# A nanobody against the proline loop of dihydrofolate reductase

A proline in a surface loop is the landmark of this site on dihydrofolate reductase from Eubacteriales. Its rigid ring offers a nonpolar surface, while the backbone around it offers hydrogen bonds. The binder was a nanobody of 123 residues. All structures and binding effects described here came from computer prediction, with no laboratory measurement behind them.

Target sequence: MLSIIVAIAKNNVIGNDNKLIWHISEDLKRFKEITSGKTIVMGRKTFESLPGVLPNRKHIILTRDKNFKVNSECVEIIYDFDELLNKYKNSDDEVFIIGGGEIYKQLLPYSNKLYLTKINKDFDGDTYFPQINYNDFKIDYESDVITDEKSGLEYKFINLSRLS

Starting nanobody: QVQLVESGGGLVQAGGSLRLSCAASGRGAGNVAIAWFRQAPGKEREFVAAVTTYGSTNYADSVKGRFTISRDNAKNTVFLQMNSLKPEDTAVYYCAAEKWFGLQDNEDWYDYWGQGTQVTVSS

Predicted structure:
Amino acid sequence: MLSIIVAIAKNNVIGNDNKLIWHISEDLKRFKEITSGKTIVMGRKTFESLPGVLPNRKHIILTRDKNFKVNSECVEIIYDFDELLNKYKNSDDEVFIIGGGEIYKQLLPYSNKLYLTKINKDFDGDTYFPQINYNDFKIDYESDVITDEKSGLEYKFINLSRLS
Amino acid sequence: QVQLVESGGGLVQAGGSLRLSCAASGRGAGNVAIAWFRQAPGKEREFVAAVTTYGSTNYADSVKGRFTISRDNAKNTVFLQMNSLKPEDTAVYYCAAEKWFGLQDNEDWYDYWGQGTQVTVSS
Repeated sequence: MLSIIVAIAKNNVIGNDNKLIWHISEDLKRFKEITSGKTIVMGRKTFESLPGVLPNRKHIILTRDKNFKVNSECVEIIYDFDELLNKYKNSDDEVFIIGGGEIYKQLLPYSNKLYLTKINKDFDGDTYFPQINYNDFKIDYESDVITDEKSGLEYKFINLSRLS
Repeated sequence: QVQLVESGGGLVQAGGSLRLSCAASGRGAGNVAIAWFRQAPGKEREFVAAVTTYGSTNYADSVKGRFTISRDNAKNTVFLQMNSLKPEDTAVYYCAAEKWFGLQDNEDWYDYWGQGTQVTVSS
């Protein structure tokens, strides 16, 4: 099944110039815990902006560029959007979409679970998360409001499941 | 576990060039983003440039067009070529590494730090 994990500002911004625009230690811990030992799906630009391959994860890069290659045992490239859906949409394996903005937009209609971090502040940015139709989802978990000690940012974690 | 050693600092005349090196070693050194930060006396540490193992880069606006970050993955070494140096570039330059989200200009993302190398640009 396809799941999304993402942190979203109050004004729906998710990034600026291919980088995150906030630092929340508990959000990083949540990302590590949720995706540990799992498969993560991303666009080519997101992959190239990672430090290298992430520990203890299988990486799927979704790109139409047939010339794009990566020589790593923990990386698979999928060149066809329908190939990704056929393999993972109805699979028992949970696969996490981690961005960027175009990949979120393409895969949101097919995603069964959303793992959201909602940040209660507007940010200037160039990349936005697509609009969520919340009528399509139920709330599985919603945290209290949490304050990040270093930044003073208020946020909460929200997990959603798609209604069948 | 990642250890970073800077070299190449020194004294240079305005308009001159320097090349800094950052050698990374230890477990996971081949899978880190490496950035340069700098700190002038009495100022906060500021981002200069970053590079991933795949060659993606990020530059502070103040150094774009003058500085070039590059990487030799075989040696796990990152270089900062600094051209057209100005007195305002005088600082201690630190290399830093992080494993998760690459290209970050916020120092809080970086878990591993070198000891720094002094760059002094004279008028």

Residues are numbered sequentially along each chain, without an antibody numbering scheme. In the starting model, the nanobody's CDR1 and CDR2 loops met the target around that proline, Pro51, while CDR3 reached across to target Leu20, His23 and Leu28. Every swap was made in the nanobody, on the running best, and each variant was compared with that design.

## CDR1 and the backbone of target Val53

The first variant was N31Y+L103I. Asn31 had hydrogen-bonded to the backbone of target Val53, and Leu103 had rested against target Ser49. Predicted binding was far weaker. The model found no reliable pose, so neither swap could be blamed individually.

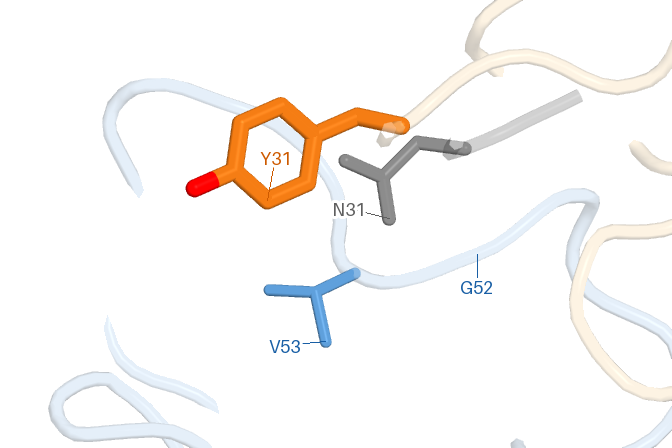
N31Y beside target Gly52 and Val53, with the old side chain gray, the new one orange and target residues blue. Throughout, dashed lines are the polar contacts of just the one model drawn; the text counts only contacts that most of the models share.

N31K changed the same hydrogen-bonding asparagine on its own. The predicted effect was about neutral, and the starting design stayed. Lys31 lay against target Val53, while the binder's Gln104 gained packing and a backbone hydrogen bond at target Leu20, perhaps offsetting the lost bond.

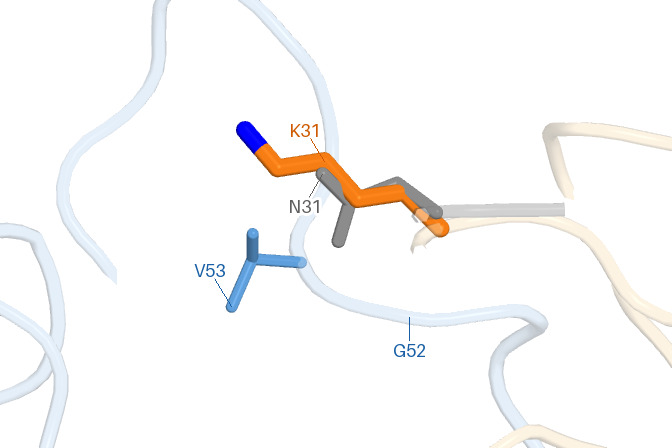
N31K near target Gly52 and Val53.

N31F+N106H replaced Asn31 again, along with Asn106, which had only grazed target His23. By the model, this variant was much less likely to bind, and its placement was uncertain. An aromatic ring may fit poorly at position 31, though it was never tried alone.

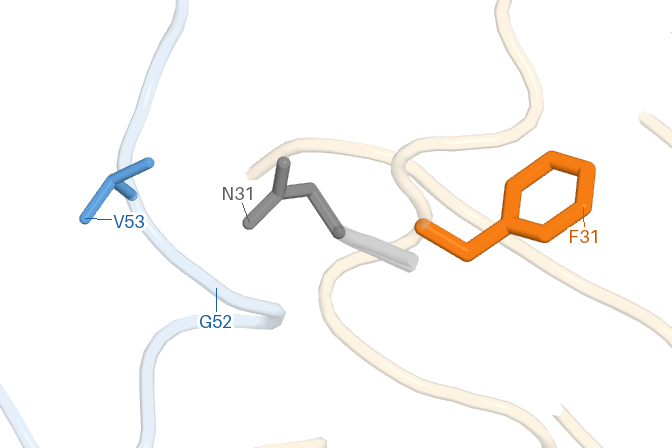
N31F near target Gly52 and Val53, with the variant laid onto the earlier design's pose.

## Both sides of the target's proline loop

K99R altered a CDR3 lysine that had scarcely reached target Pro51 and Leu54. The swap was expected to enhance affinity, and it entered the running best. Arg99 packed against target Pro55. Arginine keeps the positive charge but ends in a broad, flat group, which probably suited the proline ring.

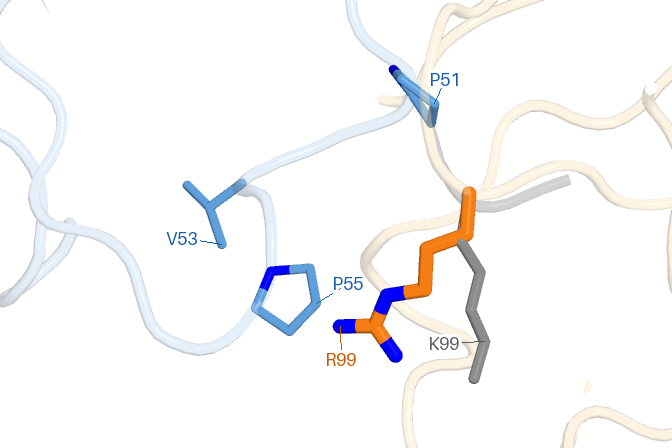
K99R with target Pro51, Val53 and Pro55.

N31T+Y54I changed two residues that both hydrogen-bonded to the backbone of target Val53; Tyr54 also lay against target Phe47, Glu48 and Gly52. The predicted effect was strongly negative, and no dependable pose emerged. Removing both links to that backbone together may have been too costly.

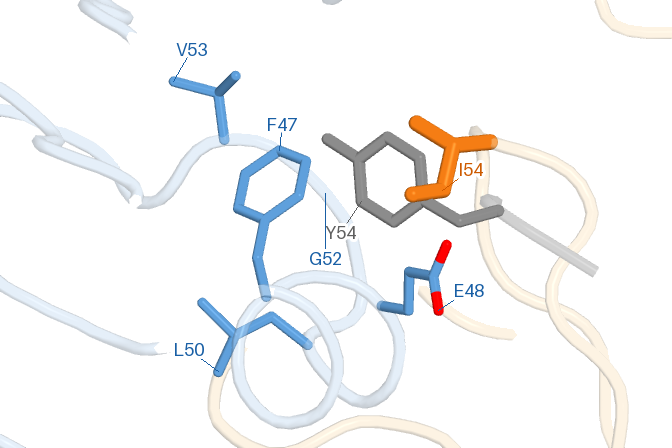
Y54I among target Phe47, Glu48, Leu50, Gly52 and Val53.

In L103I+D105F, the old leucine had contacted target Ser49, and the aspartate by now only brushed target Lys19. Predicted binding hardly moved, and the pair was not kept. Phe105 packed on Lys19, but Ile103 drew back from Ser49, and the binder's Ser56 lost its bond to the target Glu48 backbone. Gains and losses apparently cancelled. The tolerance of Ile103 here cast suspicion on N31Y in the first variant.

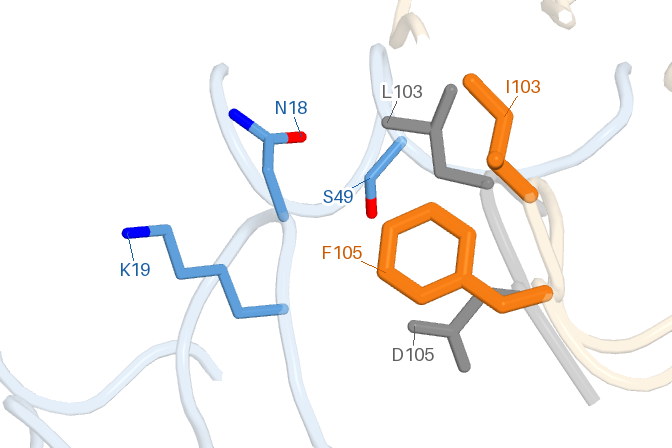
L103I+D105F beside target Asn18, Lys19 and Ser49.

R99L removed the arginine resting on target Pro55. Predicted binding was weaker. Leu99 made only marginal contact with target Pro51 and Leu54, much as lysine had, suggesting that this position rewarded arginine's reach and shape more than nonpolar character.

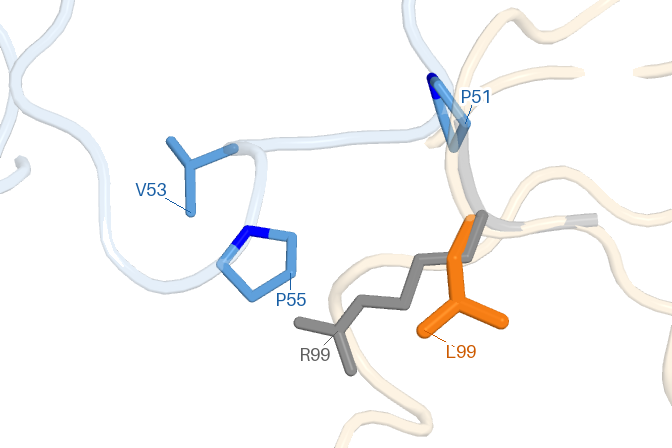
R99L with target Pro51, Val53 and Pro55.

## Target Glu48 and the neighboring nonpolar patch

S56Y+N58W put large rings into CDR2, where Ser56 had bonded to the backbone of target Glu48 and Asn58 had skimmed target Lys19. The pair was expected to reduce affinity. Tyr56 met target Asn18 and Ser49, and Trp58 met Lys19, but the serine's bond vanished. The binder's Leu103 also shifted from Ser49 to Lys19, and its Trp100 left target Leu54, so the added bulk may have disturbed the fit.

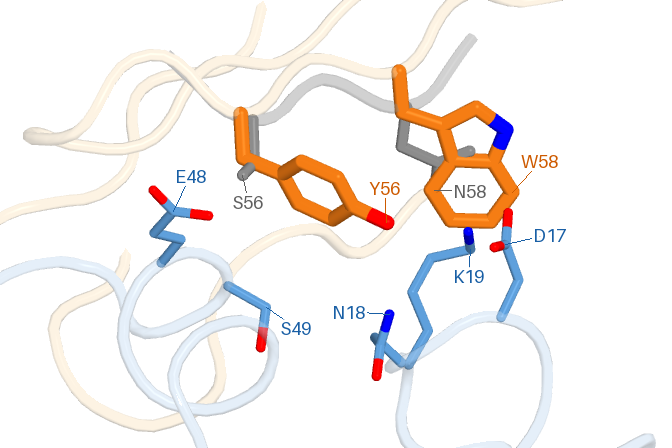
S56Y+N58W near target Asp17, Asn18, Lys19, Glu48 and Ser49.

S56T+W100M changed that same serine together with Trp100, which had spread across target Leu28, Phe31, Lys32, Leu54, Pro55 and Arg57. The predicted effect was severely negative, leaving no trustworthy pose. A slim methionine probably could not cover the same surface as tryptophan, although the threonine may have contributed.

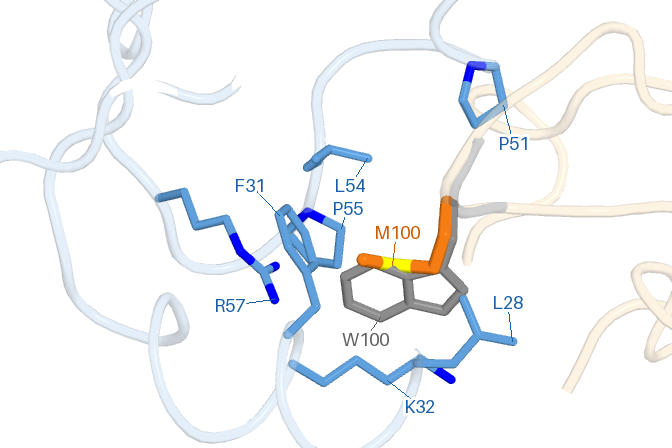
W100M among target Leu28, Phe31, Lys32, Pro51, Leu54, Pro55 and Arg57.

Y54R replaced the tyrosine that touched target Phe47, Glu48 and Gly52 and bonded to the Val53 backbone. Expected affinity was essentially unchanged, so the running best stood. Arg54 retained only the packing on Phe47 and Glu48. A positive charge near the glutamate may have compensated, though no salt bridge appeared.

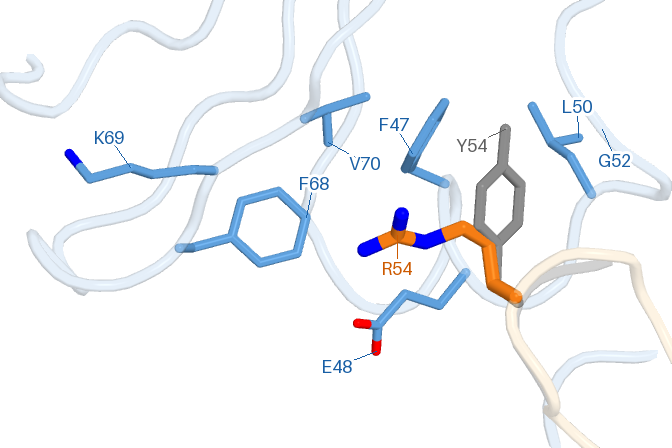
Y54R with target Phe47, Glu48, Gly52 and Val70 among the surrounding residues.

A33L+Q104F enlarged Ala33, which sat on target Pro51, and Gln104, which lightly touched target Lys19 and Leu20. The model rated the variant far less likely to bind. Leu33 still met Pro51 and Phe104 packed on Leu20, but the binder's Thr53, Leu103 and Asp108 lost their packing on target Pro51, Ser49 and His23, respectively. Either larger residue could have pushed the loops out of place.

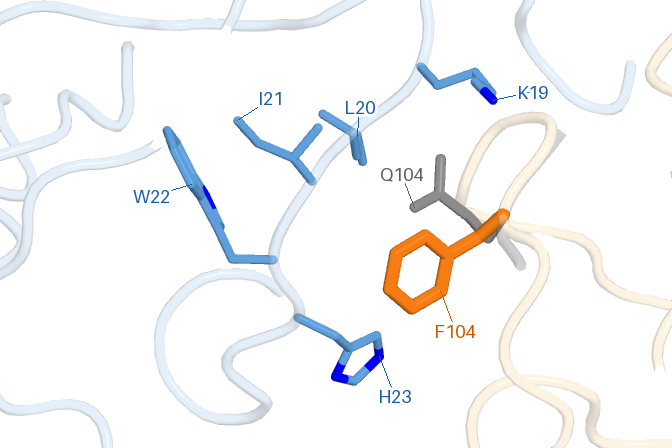
Q104F beside target Lys19, Leu20, Ile21, Trp22 and His23.

Y54R+S56A revisited the tyrosine on target Phe47, Glu48, Gly52 and Val53, together with the serine bonded to the Glu48 backbone. Predicted binding was stronger, and both swaps joined the running best. Arg54 packed as it had alone, while Ala56 only grazed target Glu48 and Ser49. Since Y54R by itself was neutral, the gain pointed to alanine, at least alongside Arg54. The contacts did not explain why.

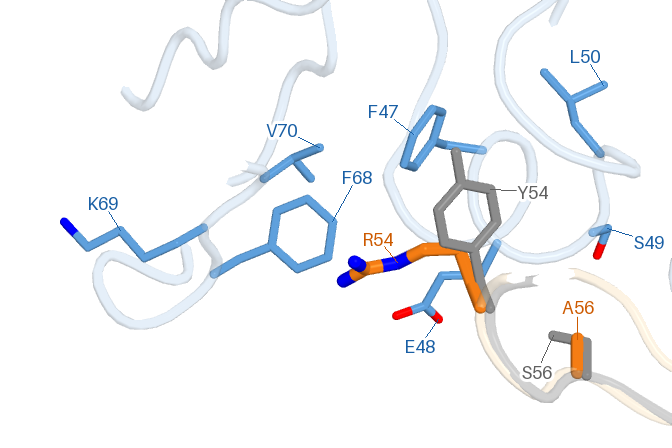
Y54R+S56A near target Phe47, Glu48, Ser49, Leu50 and Val70.

## CDR3 at target Leu20, and the residues around Ser49

F101V+W109F shrank two aromatic residues. Phe101 had contacted target Leu20, Leu28 and Phe31, and Trp109 had contacted target Leu20, His23 and Leu28. The predicted effect was positive, and the pair was carried forward. Val101 kept both leucines, while Phe109 kept only His23. With less contact overall, relief of crowding was a plausible reason, but neither swap was isolated.

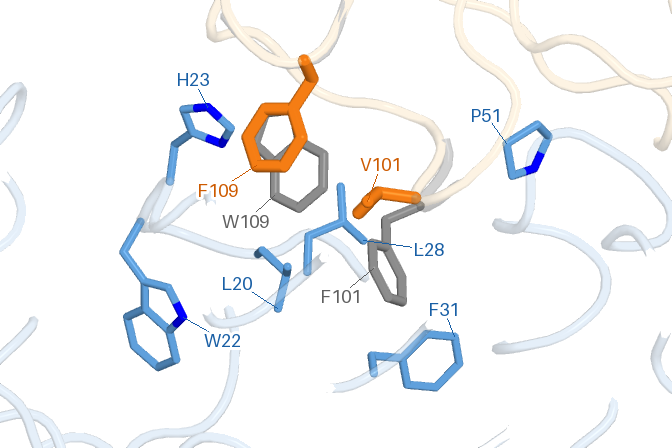
F101V+W109F among target Leu20, Trp22, His23, Leu28, Phe31 and Pro51.

In T52L+A56Y, the old threonine had bonded to the target Glu48 backbone and packed along Ser49, Leu50 and Pro51, whereas the alanine had made only faint contact with Glu48 and Ser49. The variant was less likely to bind, by the model. Tyr56 hydrogen-bonded to Glu48, but Leu52 lost the backbone bond and Pro51, and the binder's Leu103 left Ser49. The new bond seemingly could not repay those losses.

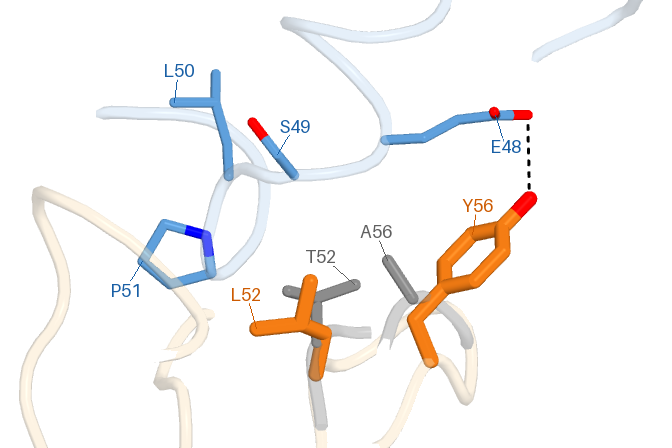
T52L+A56Y along target Glu48, Ser49, Leu50 and Pro51.

V32R+A56G changed two residues on the fringe of the contact, Val32 near target Pro51 and Ala56 near target Glu48 and Ser49. The pair was expected to reduce affinity sharply, and the model could not place the nanobody with confidence. Arginine might have disrupted CDR1, or glycine might have loosened CDR2.

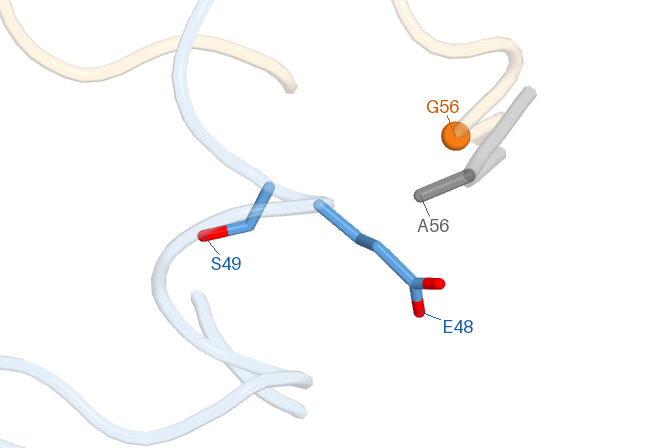
A56G beside target Glu48 and Ser49.

G102I added a branched side chain where glycine had just brushed target Ser49, Leu50 and Pro51. Predicted binding became far weaker, with no convincing pose. There was probably no room for isoleucine, or the loop needed a backbone shape that glycine adopts more easily.

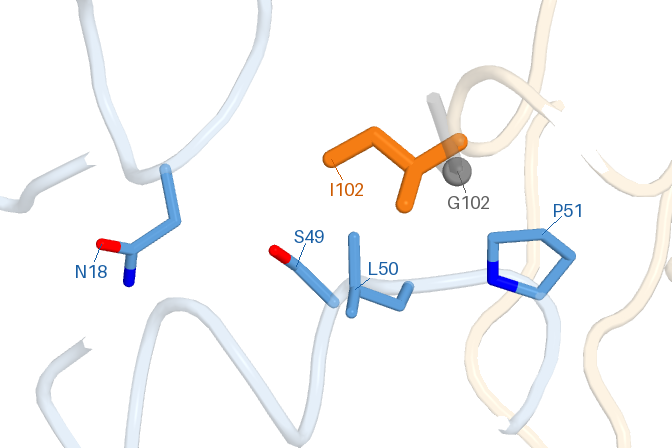
G102I near target Asn18, Ser49, Leu50 and Pro51.

V101Y put a ring back where valine touched target Leu20 and Leu28. The predicted effect was negative. Tyr101 kept both contacts and reached target His23, but the binder's Asp108 lost its packing on that histidine. This fitted the idea that position 101 was short of space.

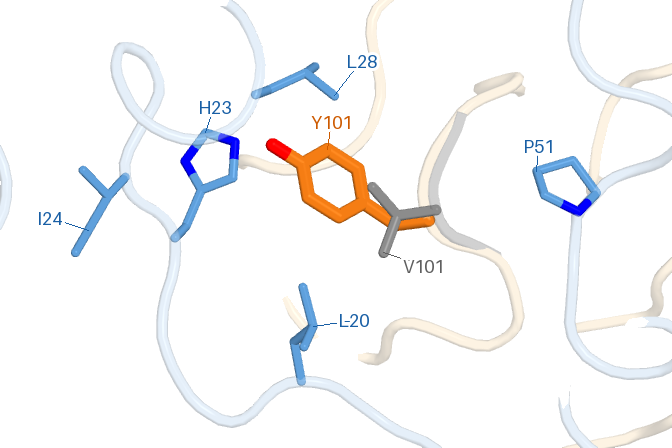
V101Y among target Leu20, His23, Ile24, Leu28 and Pro51.

## What the target asks of a binder

The best design overall carried Y54R+S56A+K99R+F101V+W109F. Its predicted binding was far stronger than that of the starting nanobody, and its interface was modelled with confidence.

Final nanobody: QVQLVESGGGLVQAGGSLRLSCAASGRGAGNVAIAWFRQAPGKEREFVAAVTTRGATNYADSVKGRFTISRDNAKNTVFLQMNSLKPEDTAVYYCAAERWVGLQDNEDFYDYWGQGTQVTVSS

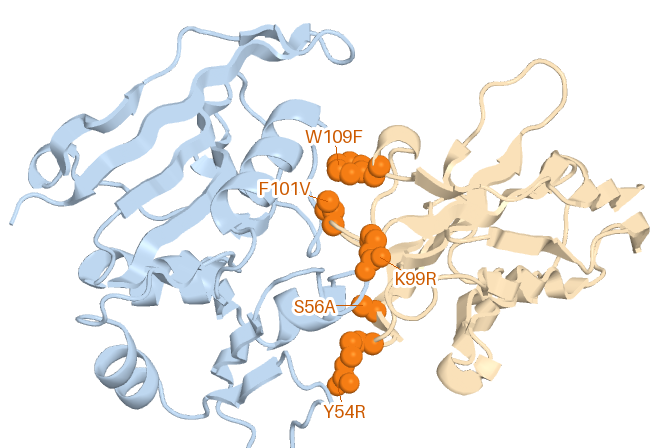
The final complex, with the target pale blue, the binder pale orange and side chains that differ from the start as orange spheres.

The predictions favored a close fit around target Pro51, with binder Ala33 on the ring and Asn31, Thr52 and Thr53 hydrogen-bonded to the backbone of target Val53, Glu48 and Pro51, respectively. They favored arginine at binder position 99 to reach target Pro55, and retaining the broad Trp100 against target Leu28, Lys32, Pro55 and Arg57. Near target Glu48, the preferred binder pair was Arg54 with a small Ala56. Around target Leu20, His23 and Leu28, it was the compact Val101 with Phe109. At the edge, binder Asp105 and Asp108 formed salt bridges with target Lys19 and Lys150, although Asp105 appeared replaceable.

The clearest things to avoid were isoleucine in place of Gly102, tyrosine at 101 and leucine at 99. Rings at binder positions 31 and 56, and the loss of Trp100, were also disfavored, though only ever in paired swaps. Across this site, the predictions generally preferred side chains that fitted the available space to larger ones that added contacts.